Fitting an antibody to a mechanosensitive ion channel family protein

How does an antibody grip a surface where charges sit among aromatic rings and prolines? This site, on a mechanosensitive ion channel family protein from Planctomycetota, spans strands, helices and loops, and a binder has to cover its greasy patches without stranding the charged groups beside them.

The target sequence is: MKQEEIINLVQQKLDMHQPKDYRLDVEPRSVRQEQDWWFVGVKPSTAGIRRYSYYDVMAQVSREIEDQCGVNITLVPPPSGVRRKD

The starting antibody Fv is: VH: QVQLVQSGAEVKKPGASVKVSCKASGYIKKVPFLHWVRQAPGQGLEWMGEIIPFYGDTNYNEKFNTRVTMTRDTSTSTVYMELSSLRSEDTAVYYCVLESVSYGFIGFLYWGQGTTVTVSS VL: DIQLTQSPSFLSASVGDRVTITCSASTSDIIVEWYQQKPGKAPKLLIYTTSKLHSGVPSRFSGSGSGTEFTLTISSLQPEDFATYYCHQNYDTPATFGQGTKLEIK

Computed backbone of the complex, before any changes:
């Protein structure tokens, strides 16, 4: 499965479970693959949203992708605070 | 099922540094965060910080931010916590802990056995 | 930071007693976990998502609460329940624990 296909799959599943007051979107720059495993960053559309508020959505989406598509995946919230400079 | 095995006990003098390792077996890739929690003798639990093992990104408790460094080696599934400028009040048991989100949101599910660090003159 | 304050800090009780431990949060609308710790051991998860019982935990344990007030209840205390109990939140960073409640035999 290609990176673009993973991005679209995760976003499609997120769109089925979106929170009421904000959106969860895939962060395309965060997508990485290690062997048969995908890591996909998921970011809320609004600043100040606490990551625990959307853990349920991320867990549900991850489980659906694994169960329905057979894809090994970990959804990752953004790190708190400022990331290390690239 | 995940098991976390930590490095052995350490005795240090004030001003030194300690580096504790935490090696995971099993499905560490499914867990986005590994945490370090310490407990001084007779005291409560204190969160020191977190690392995303795959990305290496960290977030430290401000209390320790200038003295703590967390790193990882993905090839050996090992995470490290280094605490510098040690003081006697850093005497504690240090735990590595995996947070799991693959079963819904569950708090700190898998704990290492703990590493005792003693800081004495 | 979200501060968690447990009450009481110490509790003396007899086998068979009903025990309630409270956890007060400095911020509303969070969820908490509860952990049991015995001397010399790492903590064990009892309750997650405020009220959900972790697999293998006896049904005499229950959790409840909302807003800023949360409780852990043991409906009929058993000898193996004498331990220290912690509430915990990882709802927002930094993760924080209550100061603990030591449950002792009377």
């Amino acid at each position: 499965m290609k990176q673009e296909e993973i991005i679209n799959l995760v976003q499609q599943k997120l769109d089925m479970h979106q929170p009421k007051d904000y959106r969860l979107d895939v962060e395309p720059r965060s997508v990485r693959q290690e062997q048969d495993w995908w890591f996909v960053g998921v970011k809320p559309s609004t600043a100040g949203i606490r990551r625990y508020s959307y853990y349920d959505v991320m867990a549900q989406v991850s489980r659906e992708i694994e169960d329905q598509c057979g894809v090994n995946i970990t959804l990752v919230p953004p790190p708190s605070g400022v990331r290390r400079k690239d | 099922q995940v098991q976390l095995v930590q490095s052995g006990a350490e005795v240090k003098k004030p001003g030194a540094s300690v580096k504790v390792s935490c090696k995971a077996s099993g499905y560490i890739k499914k867990v986005p965060f590994l945490h370090w929690v310490r407990q001084a003798p007779g005291q409560g639990l204190e969160w020191m910080g977190e690392i995303i093992p795959f990305y290496g990104d960290t977030n430290y408790n401000e209390k320790f931010n200038t003295r703590v460094t967390m790193t990882r080696d993905t090839s050996t599934s090992t995470v490290y916590m280094e605490l510098s400028s040690l003081r006697s009040e850093d005497t504690a048991v240090y735990y590595c802990v995996l947070e799991s989100v693959s079963y819904g949101f569950i708090g700190f599910l898998y704990w290492g056995q703990g590493t005792t660090v003693t800081v004495s003159s | 930071d979200i501060q968690l304050t447990q009450s009481p800090s110490f509790l003396s009780a007899s086998v068979g007693d009903r025990v309630t431990i409270t956890c007060s949060a400095s911020t509303s609308d969070i969820i908490v976990e509860w952990y049991q710790q015995k001397p010399g051991k790492a903590p064990k998860l009892l309750i997650y998502t405020t009220s959900k019982l972790h697999s293998g935990v006896p049904s005499r344990f229950s959790g409840s609460g909302s807003g800023t007030e949360f409780t852990l209840t043991i409906s009929s205390l058993q000898p193996e329940d004498f331990a220290t109990y912690y509430c915990h939140q990882n709802y927002d960073t930094p993760a924080t624990f209550g100061q603990g409640t030591k449950l002792e035999i009377k």

All structures and binding effects here are computed, not measured. Numbering runs sequentially along each chain, with no antibody scheme applied. Binder positions are marked VH or VL, and each mutant is built on the best design so far, called the incumbent.

1. In CDR-H1, VH Phe33 rests against the target's Arg51 and Pro77. In terms of predicted binding, is mutating VH phenylalanine 33 to glycine an improvement or a regression? A regression, so the starting design remains the incumbent. The glycine cannot be placed with confidence, but removing the whole side chain probably takes away useful packing.

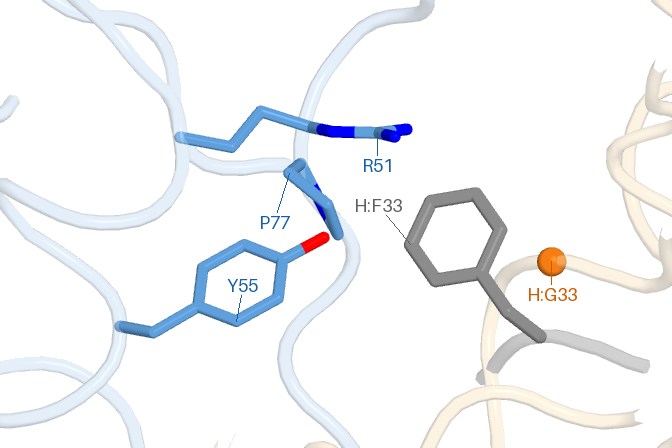
VH phenylalanine 33 to glycine, with the old side chain gray, the new residue orange and the target's Arg51, Tyr55 and Pro77 blue. Here and below, any dashes link polar atoms that lie close in one sampled model; the text follows the consensus of the predictions, so the two can differ.

2. VH Val101, in CDR-H3, lies against the target's Tyr55. Does changing VH valine 101 to isoleucine bring about stronger binding? No; predicted binding roughly matches that of the incumbent, which stays. Isoleucine keeps the contact and reaches target Met58, while backbone hydrogen bonds appear from VH Asn65 and VH Val68 to target Arg84. Extra contacts need not add up to a better design.

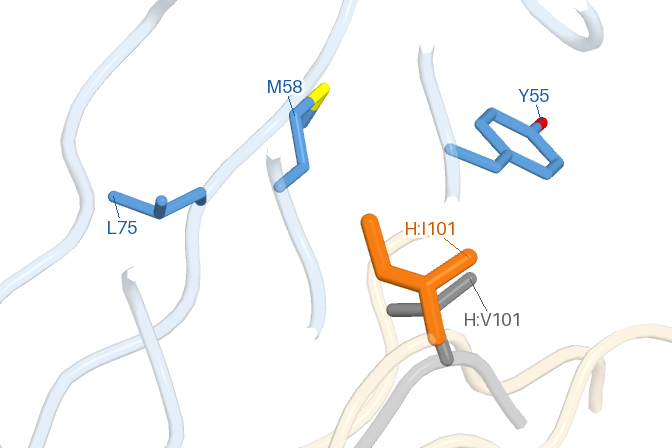
VH valine 101 to isoleucine, beside the target's Tyr55, Met58 and Leu75.

3. VH Phe54, in CDR-H2, covers Arg32, Glu34 and Phe39 on the target's strands. Were the binder to carry VH phenylalanine 54 to valine, how would it fare? Far better, by prediction, and this mutant becomes the incumbent. Valine keeps target Arg32 and Phe39 but leaves Glu34. Elsewhere, VH Lys30 gains a salt bridge to target Glu66, and VH Pro32 meets target Val76. A compact side chain may let the neighbouring loop settle closer.

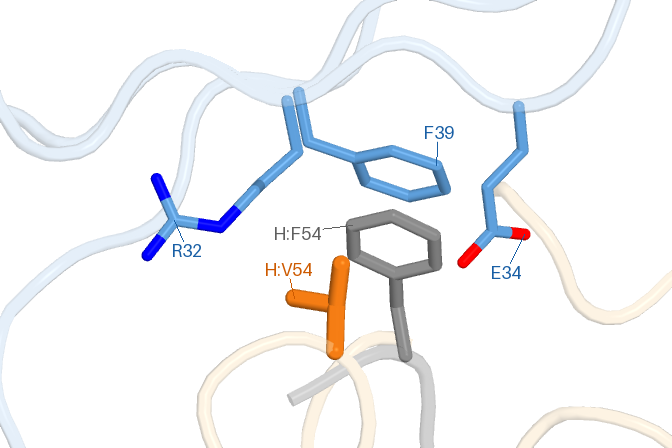
VH phenylalanine 54 to valine, with the target's Arg32, Glu34 and Phe39.

4. VH Tyr103, in CDR-H3, has no lasting contact with the target. Is VH tyrosine 103 to proline an improvement or a regression? Neither; it is predicted to perform on par and is not kept. Proline lies against Ala59 and Arg63 on the target's helix, and the VH Gly104 backbone hydrogen-bonds to target Asp56. These contacts do not explain the lack of a gain.

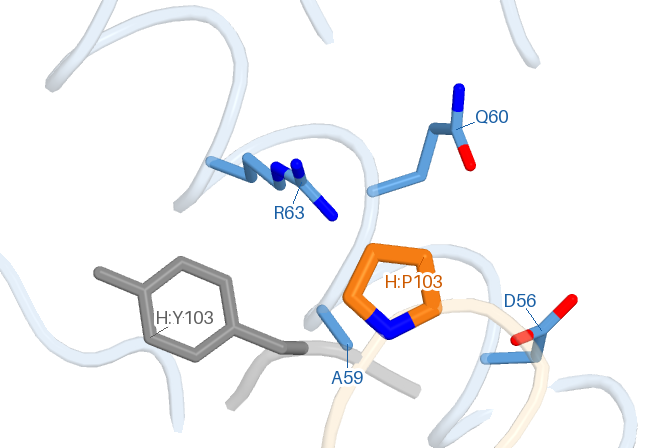
VH tyrosine 103 to proline near target Asp56, Ala59, Gln60 and Arg63, with the old binder laid onto the new pose.

5. VH Val54 touches target Arg32 and Phe39. In CDR-L3, VL Tyr91 lies against target Arg50 and Tyr52, and VL Asp92 forms a salt bridge with that arginine. Do VH valine 54 to isoleucine, VL tyrosine 91 to proline and VL aspartate 92 to asparagine together strengthen binding? No; modelled binding is about level, and the incumbent stays. Isoleucine adds target Glu34, proline only grazes target Ser80, and asparagine trades the salt bridge for a backbone hydrogen bond to that serine. Gains and losses may cancel.

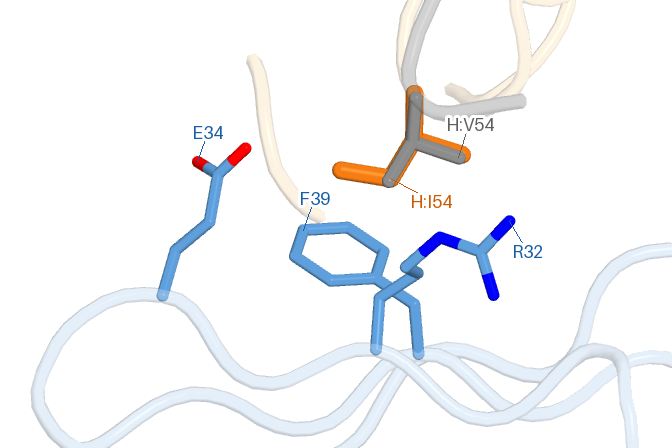
VH valine 54 to isoleucine, with the target's Arg32, Glu34 and Phe39.

6. VH Tyr27, in CDR-H1, leans on the target's Trp37. How would a binder carrying VH tyrosine 27 to tryptophan fare? Likely on par with the incumbent, so tyrosine stays. The larger ring finds no stable contact, which suggests that the original one contributes little.

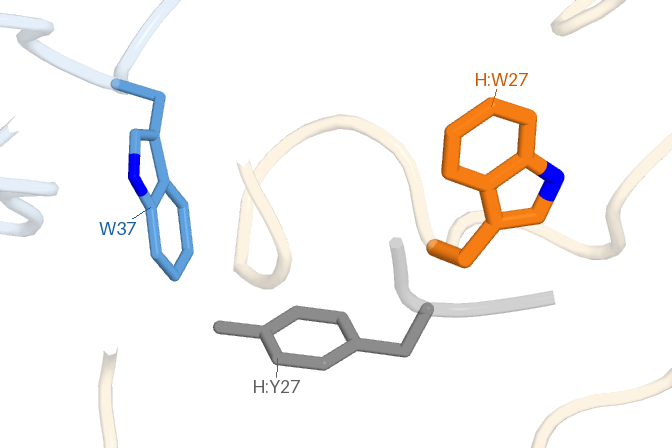
VH tyrosine 27 to tryptophan, shown with the target's Trp37.

7. VL Thr93, in CDR-L3, sits against Ser80 in a target loop. Is VL threonine 93 to leucine an improvement or a regression? A predicted regression, and it is dropped. Leucine only brushes target Arg51. VH Phe33 and VH Ile52 lose target Pro79, and VH Glu50 loses its hydrogen bond to the target's Ser80 backbone. The bulkier side chain may nudge this loop away from VH.

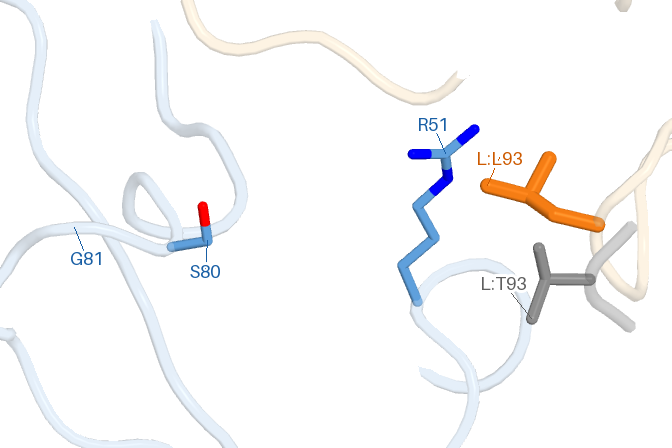
VL threonine 93 to leucine, with the target's Arg51, Ser80 and Gly81.

8. VH Lys30 touches target Trp37 and pairs with Glu66; VH Glu50, in CDR-H2, bonds to target Arg51 and the Ser80 backbone; VH Val54 meets target Arg32 and Phe39. Does combining VH lysine 30 to asparagine, glutamate 50 to isoleucine and valine 54 to methionine bring stronger binding? No, predicted binding weakens greatly, and the incumbent stands. On the target, asparagine keeps Trp37 and hydrogen-bonds to Thr74, isoleucine meets Pro79, and methionine adds Glu34. Losing two salt bridges is a plausible cause, though no mutation can be singled out.

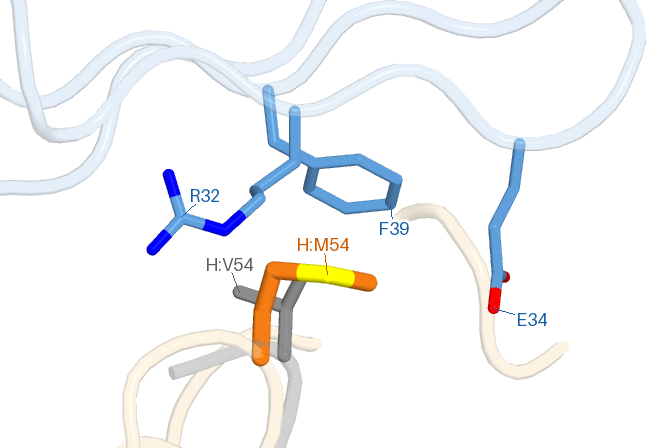
VH valine 54 to methionine, with the target's Arg32, Glu34 and Phe39.

9. VH Lys30 and VH Glu50 hold those same salt bridges, and VH Asn59 hydrogen-bonds to the target's Ser80 backbone. Were the binder to carry VH lysine 30 to tyrosine, glutamate 50 to aspartate and asparagine 59 to aspartate, how would it fare? Likely far worse, so none is kept. Only glancing target contacts remain at these positions: tyrosine with Thr74, both aspartates with Arg51, and the second also with Arg84. Aspartate has glutamate's charge but may lack the reach, although the other mutations cloud that reading.

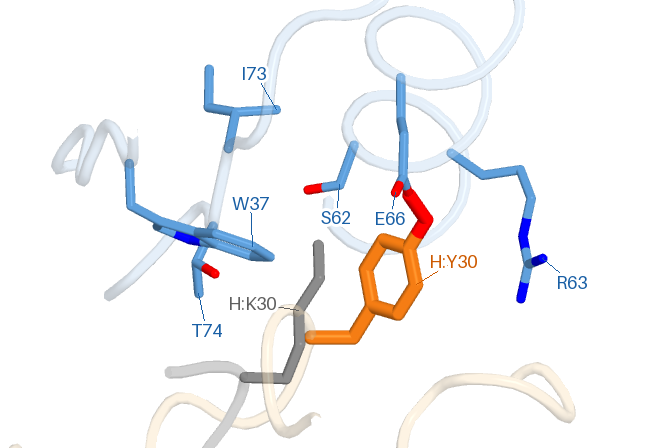
VH lysine 30 to tyrosine, with target residues including Trp37, Glu66 and Thr74.

10. VH Lys29 pairs with target Glu34, lies on Trp37 and Phe39, and bonds through its backbone to Thr74. VH Phe33 touches target Arg51, Pro77 and Pro79, while VH Tyr103 has no regular partner. Is the mutant with VH lysine 29 to tyrosine, phenylalanine 33 to leucine and tyrosine 103 to glutamine an improvement or a regression? Neither; it is computed to be on par, and the incumbent stays. Tyrosine preserves the lysine's contacts except the salt bridge, leucine skims target Arg51, Tyr55 and Pro77, and glutamine grazes target Ala59. Leucine may supply bulk that glycine could not.

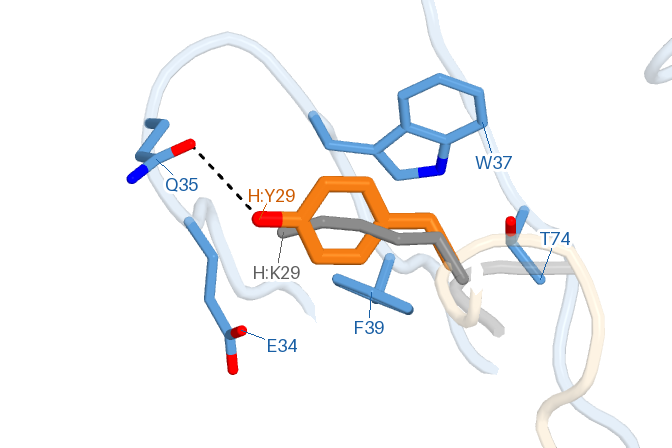
VH lysine 29 to tyrosine, among the target's Glu34, Gln35, Trp37, Phe39 and Thr74.

11. VL Thr93 still rests on target Ser80. Does VL threonine 93 to valine bring about stronger binding? No; predicted binding is about the same, and threonine stays. Valine keeps the contact, though VH Asp57 loses target Pro79. Since valine resembles threonine in shape, the hydroxyl appears dispensable.

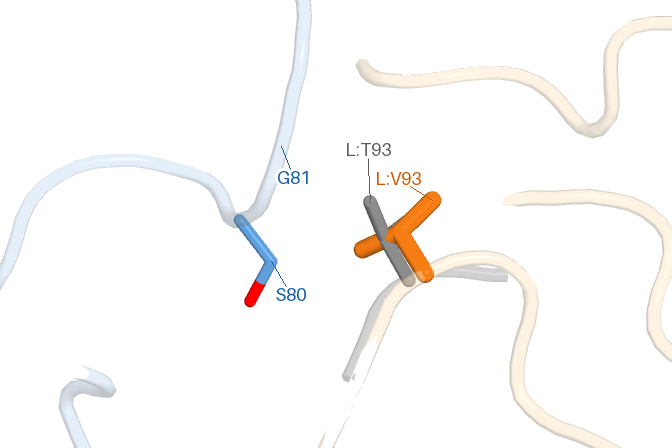
VL threonine 93 to valine, beside the target's Ser80 and Gly81.

12. At that same contact with target Ser80, how would the binder fare with VL threonine 93 to aspartate? Likely on par, leaving the incumbent in place. Aspartate also sits against the serine, and nothing changes elsewhere. Taken with valine and leucine, this suggests that size matters more here than polarity.

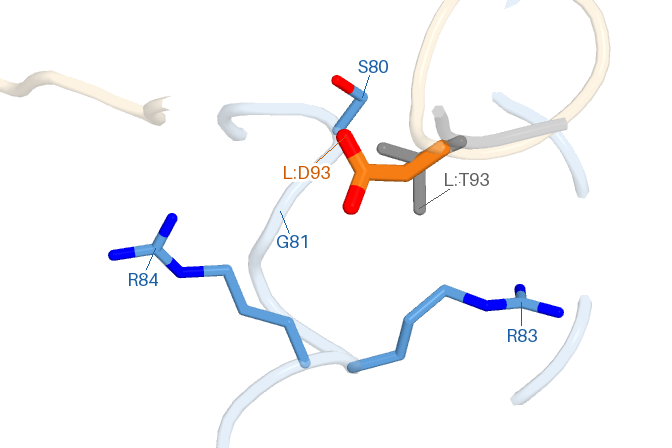
VL threonine 93 to aspartate, with the target's Ser80, Gly81, Arg83 and Arg84.

13. VL Asn90, in CDR-L3, touches target Tyr52 and hydrogen-bonds to it through both backbone and side chain. Is VL asparagine 90 to phenylalanine an improvement or a regression? A predicted improvement, and this mutant becomes the incumbent. The ring settles against target Ser80, while VL Ile31 picks up contact with target Tyr52. Interface hydrogen bonds must repay the cost of shedding water, so filling space with a ring may be the better bargain here.

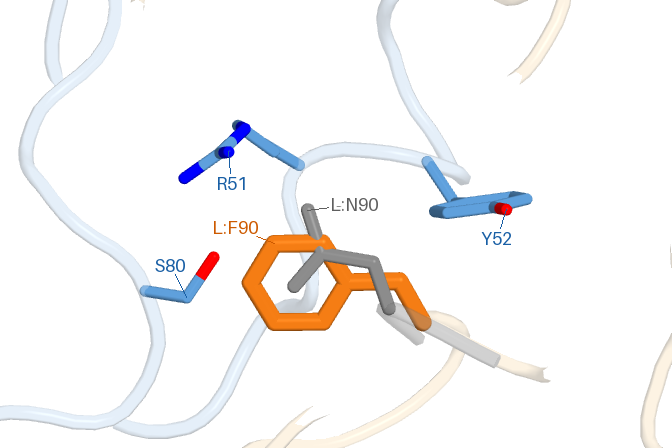
VL asparagine 90 to phenylalanine, with the target's Arg51, Tyr52 and Ser80.

14. In this incumbent, VH Tyr103 just brushes target Ala59. Does VH tyrosine 103 to proline strengthen binding in this setting? No; computed binding roughly matches the incumbent's, and the mutation is set aside. Proline meets target Ala59, Gln60 and Arg63, and the binder shifts. VH Phe33 exchanges target Arg51 and Pro79 for Tyr55, and VH Glu50 loses its bond to target Ser80. The rearrangement seems to give up as much as it gains.

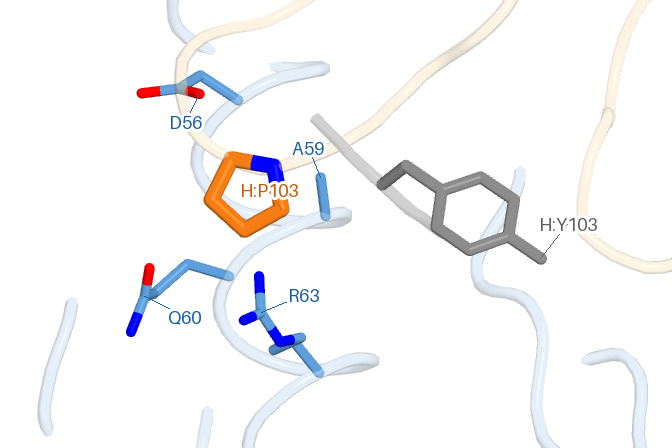
VH tyrosine 103 to proline beside target Asp56, Ala59, Gln60 and Arg63, with the old binder overlaid on the new pose.

15. VH Glu99, in CDR-H3, forms a salt bridge with target Arg51 and both touches and hydrogen-bonds to target Tyr55. Were the binder to carry VH glutamate 99 to glutamine, how would it fare? Likely worse, so glutamate stays. Glutamine scarcely reaches the tyrosine, the salt bridge is gone, and the binder changes position. Because the two side chains are nearly the same size, the lost charge is the probable cause.

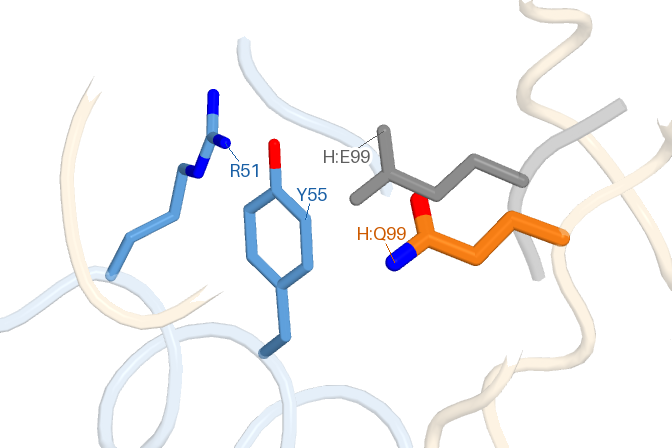
VH glutamate 99 to glutamine, with the target's Arg51 and Tyr55.

16. VH Lys29 engages target Trp37, Phe39 and Thr74, VH Glu99 holds target Arg51 and Tyr55, and VL Ile31, in CDR-L1, touches target Tyr52. Is combining VH lysine 29 to phenylalanine, VH glutamate 99 to glutamine and VL isoleucine 31 to tyrosine an improvement or a regression? A large predicted regression, and the incumbent stands. The new tyrosine keeps target Tyr52, but phenylalanine and glutamine only skim target Phe39 and Tyr55, respectively. The binder moves, and VH Lys30 loses its salt bridge. Glutamine alone costs less, so one or both of its companions probably add harm.

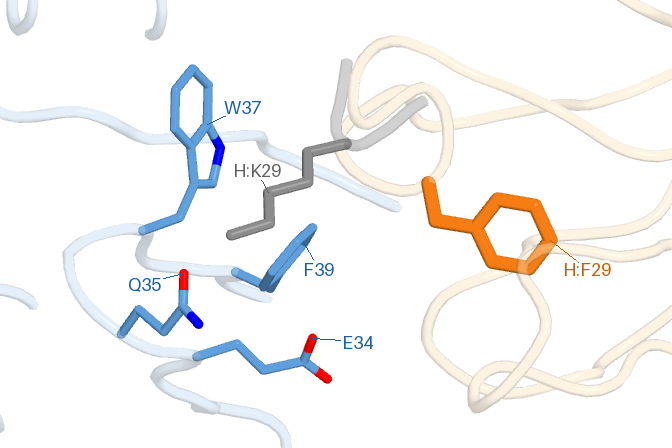
VH lysine 29 to phenylalanine, with the target's Glu34, Gln35, Trp37 and Phe39.

17. VH Asp57, in CDR-H2, lies on target Pro79; in CDR-H3, VH Tyr103 grazes target Ala59 and VH Gly107 makes no consistent contact. Do VH aspartate 57 to threonine, tyrosine 103 to proline and glycine 107 to alanine bring about stronger binding? Yes, stronger binding is predicted, and all three are kept. Threonine lightly touches target Pro78, Pro79 and Ser80, proline meets target Ala59, Gln60 and Arg63, and alanine has no stable target partner. The binder shifts, taking VH Phe33 onto target Tyr55 and Val76. Proline alone is neutral, so the gain appears to need at least one companion. Alanine might stiffen the loop, but the contacts do not settle the matter.

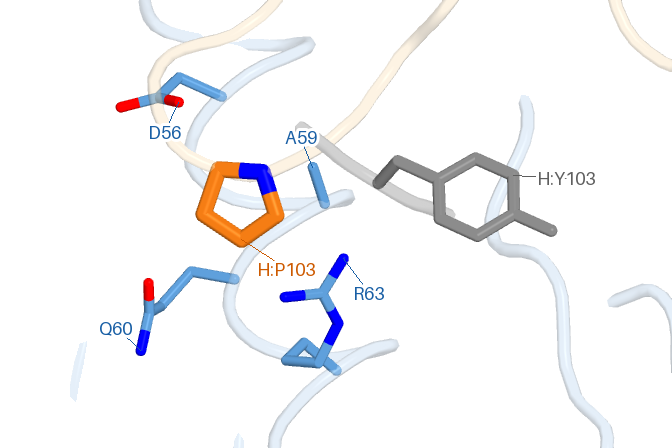
VH tyrosine 103 to proline with target Asp56, Ala59, Gln60 and Arg63, the old binder superimposed on the new pose.

This last mutant is the best design overall, with a confidently modelled interface and predicted binding far better than at the start. It carries VH phenylalanine 54 to valine, aspartate 57 to threonine, tyrosine 103 to proline and glycine 107 to alanine, along with VL asparagine 90 to phenylalanine.

Its sequence is: VH: QVQLVQSGAEVKKPGASVKVSCKASGYIKKVPFLHWVRQAPGQGLEWMGEIIPVYGTTNYNEKFNTRVTMTRDTSTSTVYMELSSLRSEDTAVYYCVLESVSPGFIAFLYWGQGTTVTVSS VL: DIQLTQSPSFLSASVGDRVTITCSASTSDIIVEWYQQKPGKAPKLLIYTTSKLHSGVPSRFSGSGSGTEFTLTISSLQPEDFATYYCHQFYDTPATFGQGTKLEIK

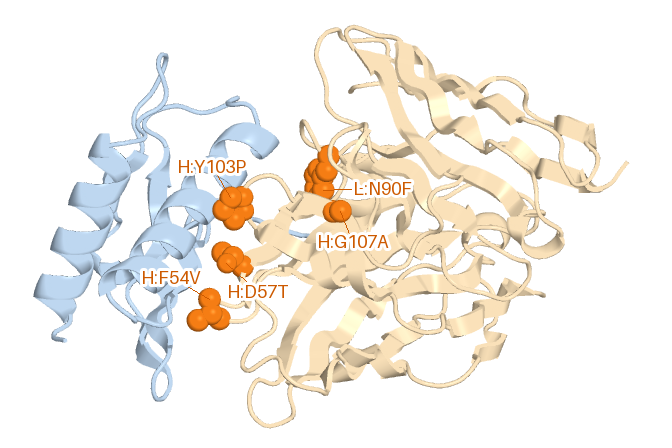
The final complex, with the target pale blue, the binder pale orange and the side chains that differ from the start as orange spheres.

What, then, does this target want? The predictions favor acidic partners for its Arg51, supplied by VH Glu99 and VH Glu50. The evidence is clearest for VH Glu99, since VH Glu50 changes only alongside other residues. Around these charges they favor hydrophobic packing: a compact, branched side chain at VH 54 against target Arg32 and Phe39, a substantial one at VH 33 near target Pro77, and phenylalanine at VL 90, which ends up against target Arg51.

In the final model, VH Lys29 covers target Trp37, VH Ile52 and VH Tyr55 cover the target's stretch from Val76 to Pro79, and VL Ile31, Tyr91 and Asp92 between them engage target Arg50 and Tyr52. CDR-H3 follows the target's helix, where VH Pro103 is favored only in the design that also has VH Thr57 and VH Ala107.

The predictions argue against emptying VH 33, neutralizing VH 99, restoring phenylalanine at VH 54, or putting leucine at VL 93, where smaller side chains of varied polarity serve about equally. They also disfavor the combinations that break the salt bridges of VH 30 and VH 50 together.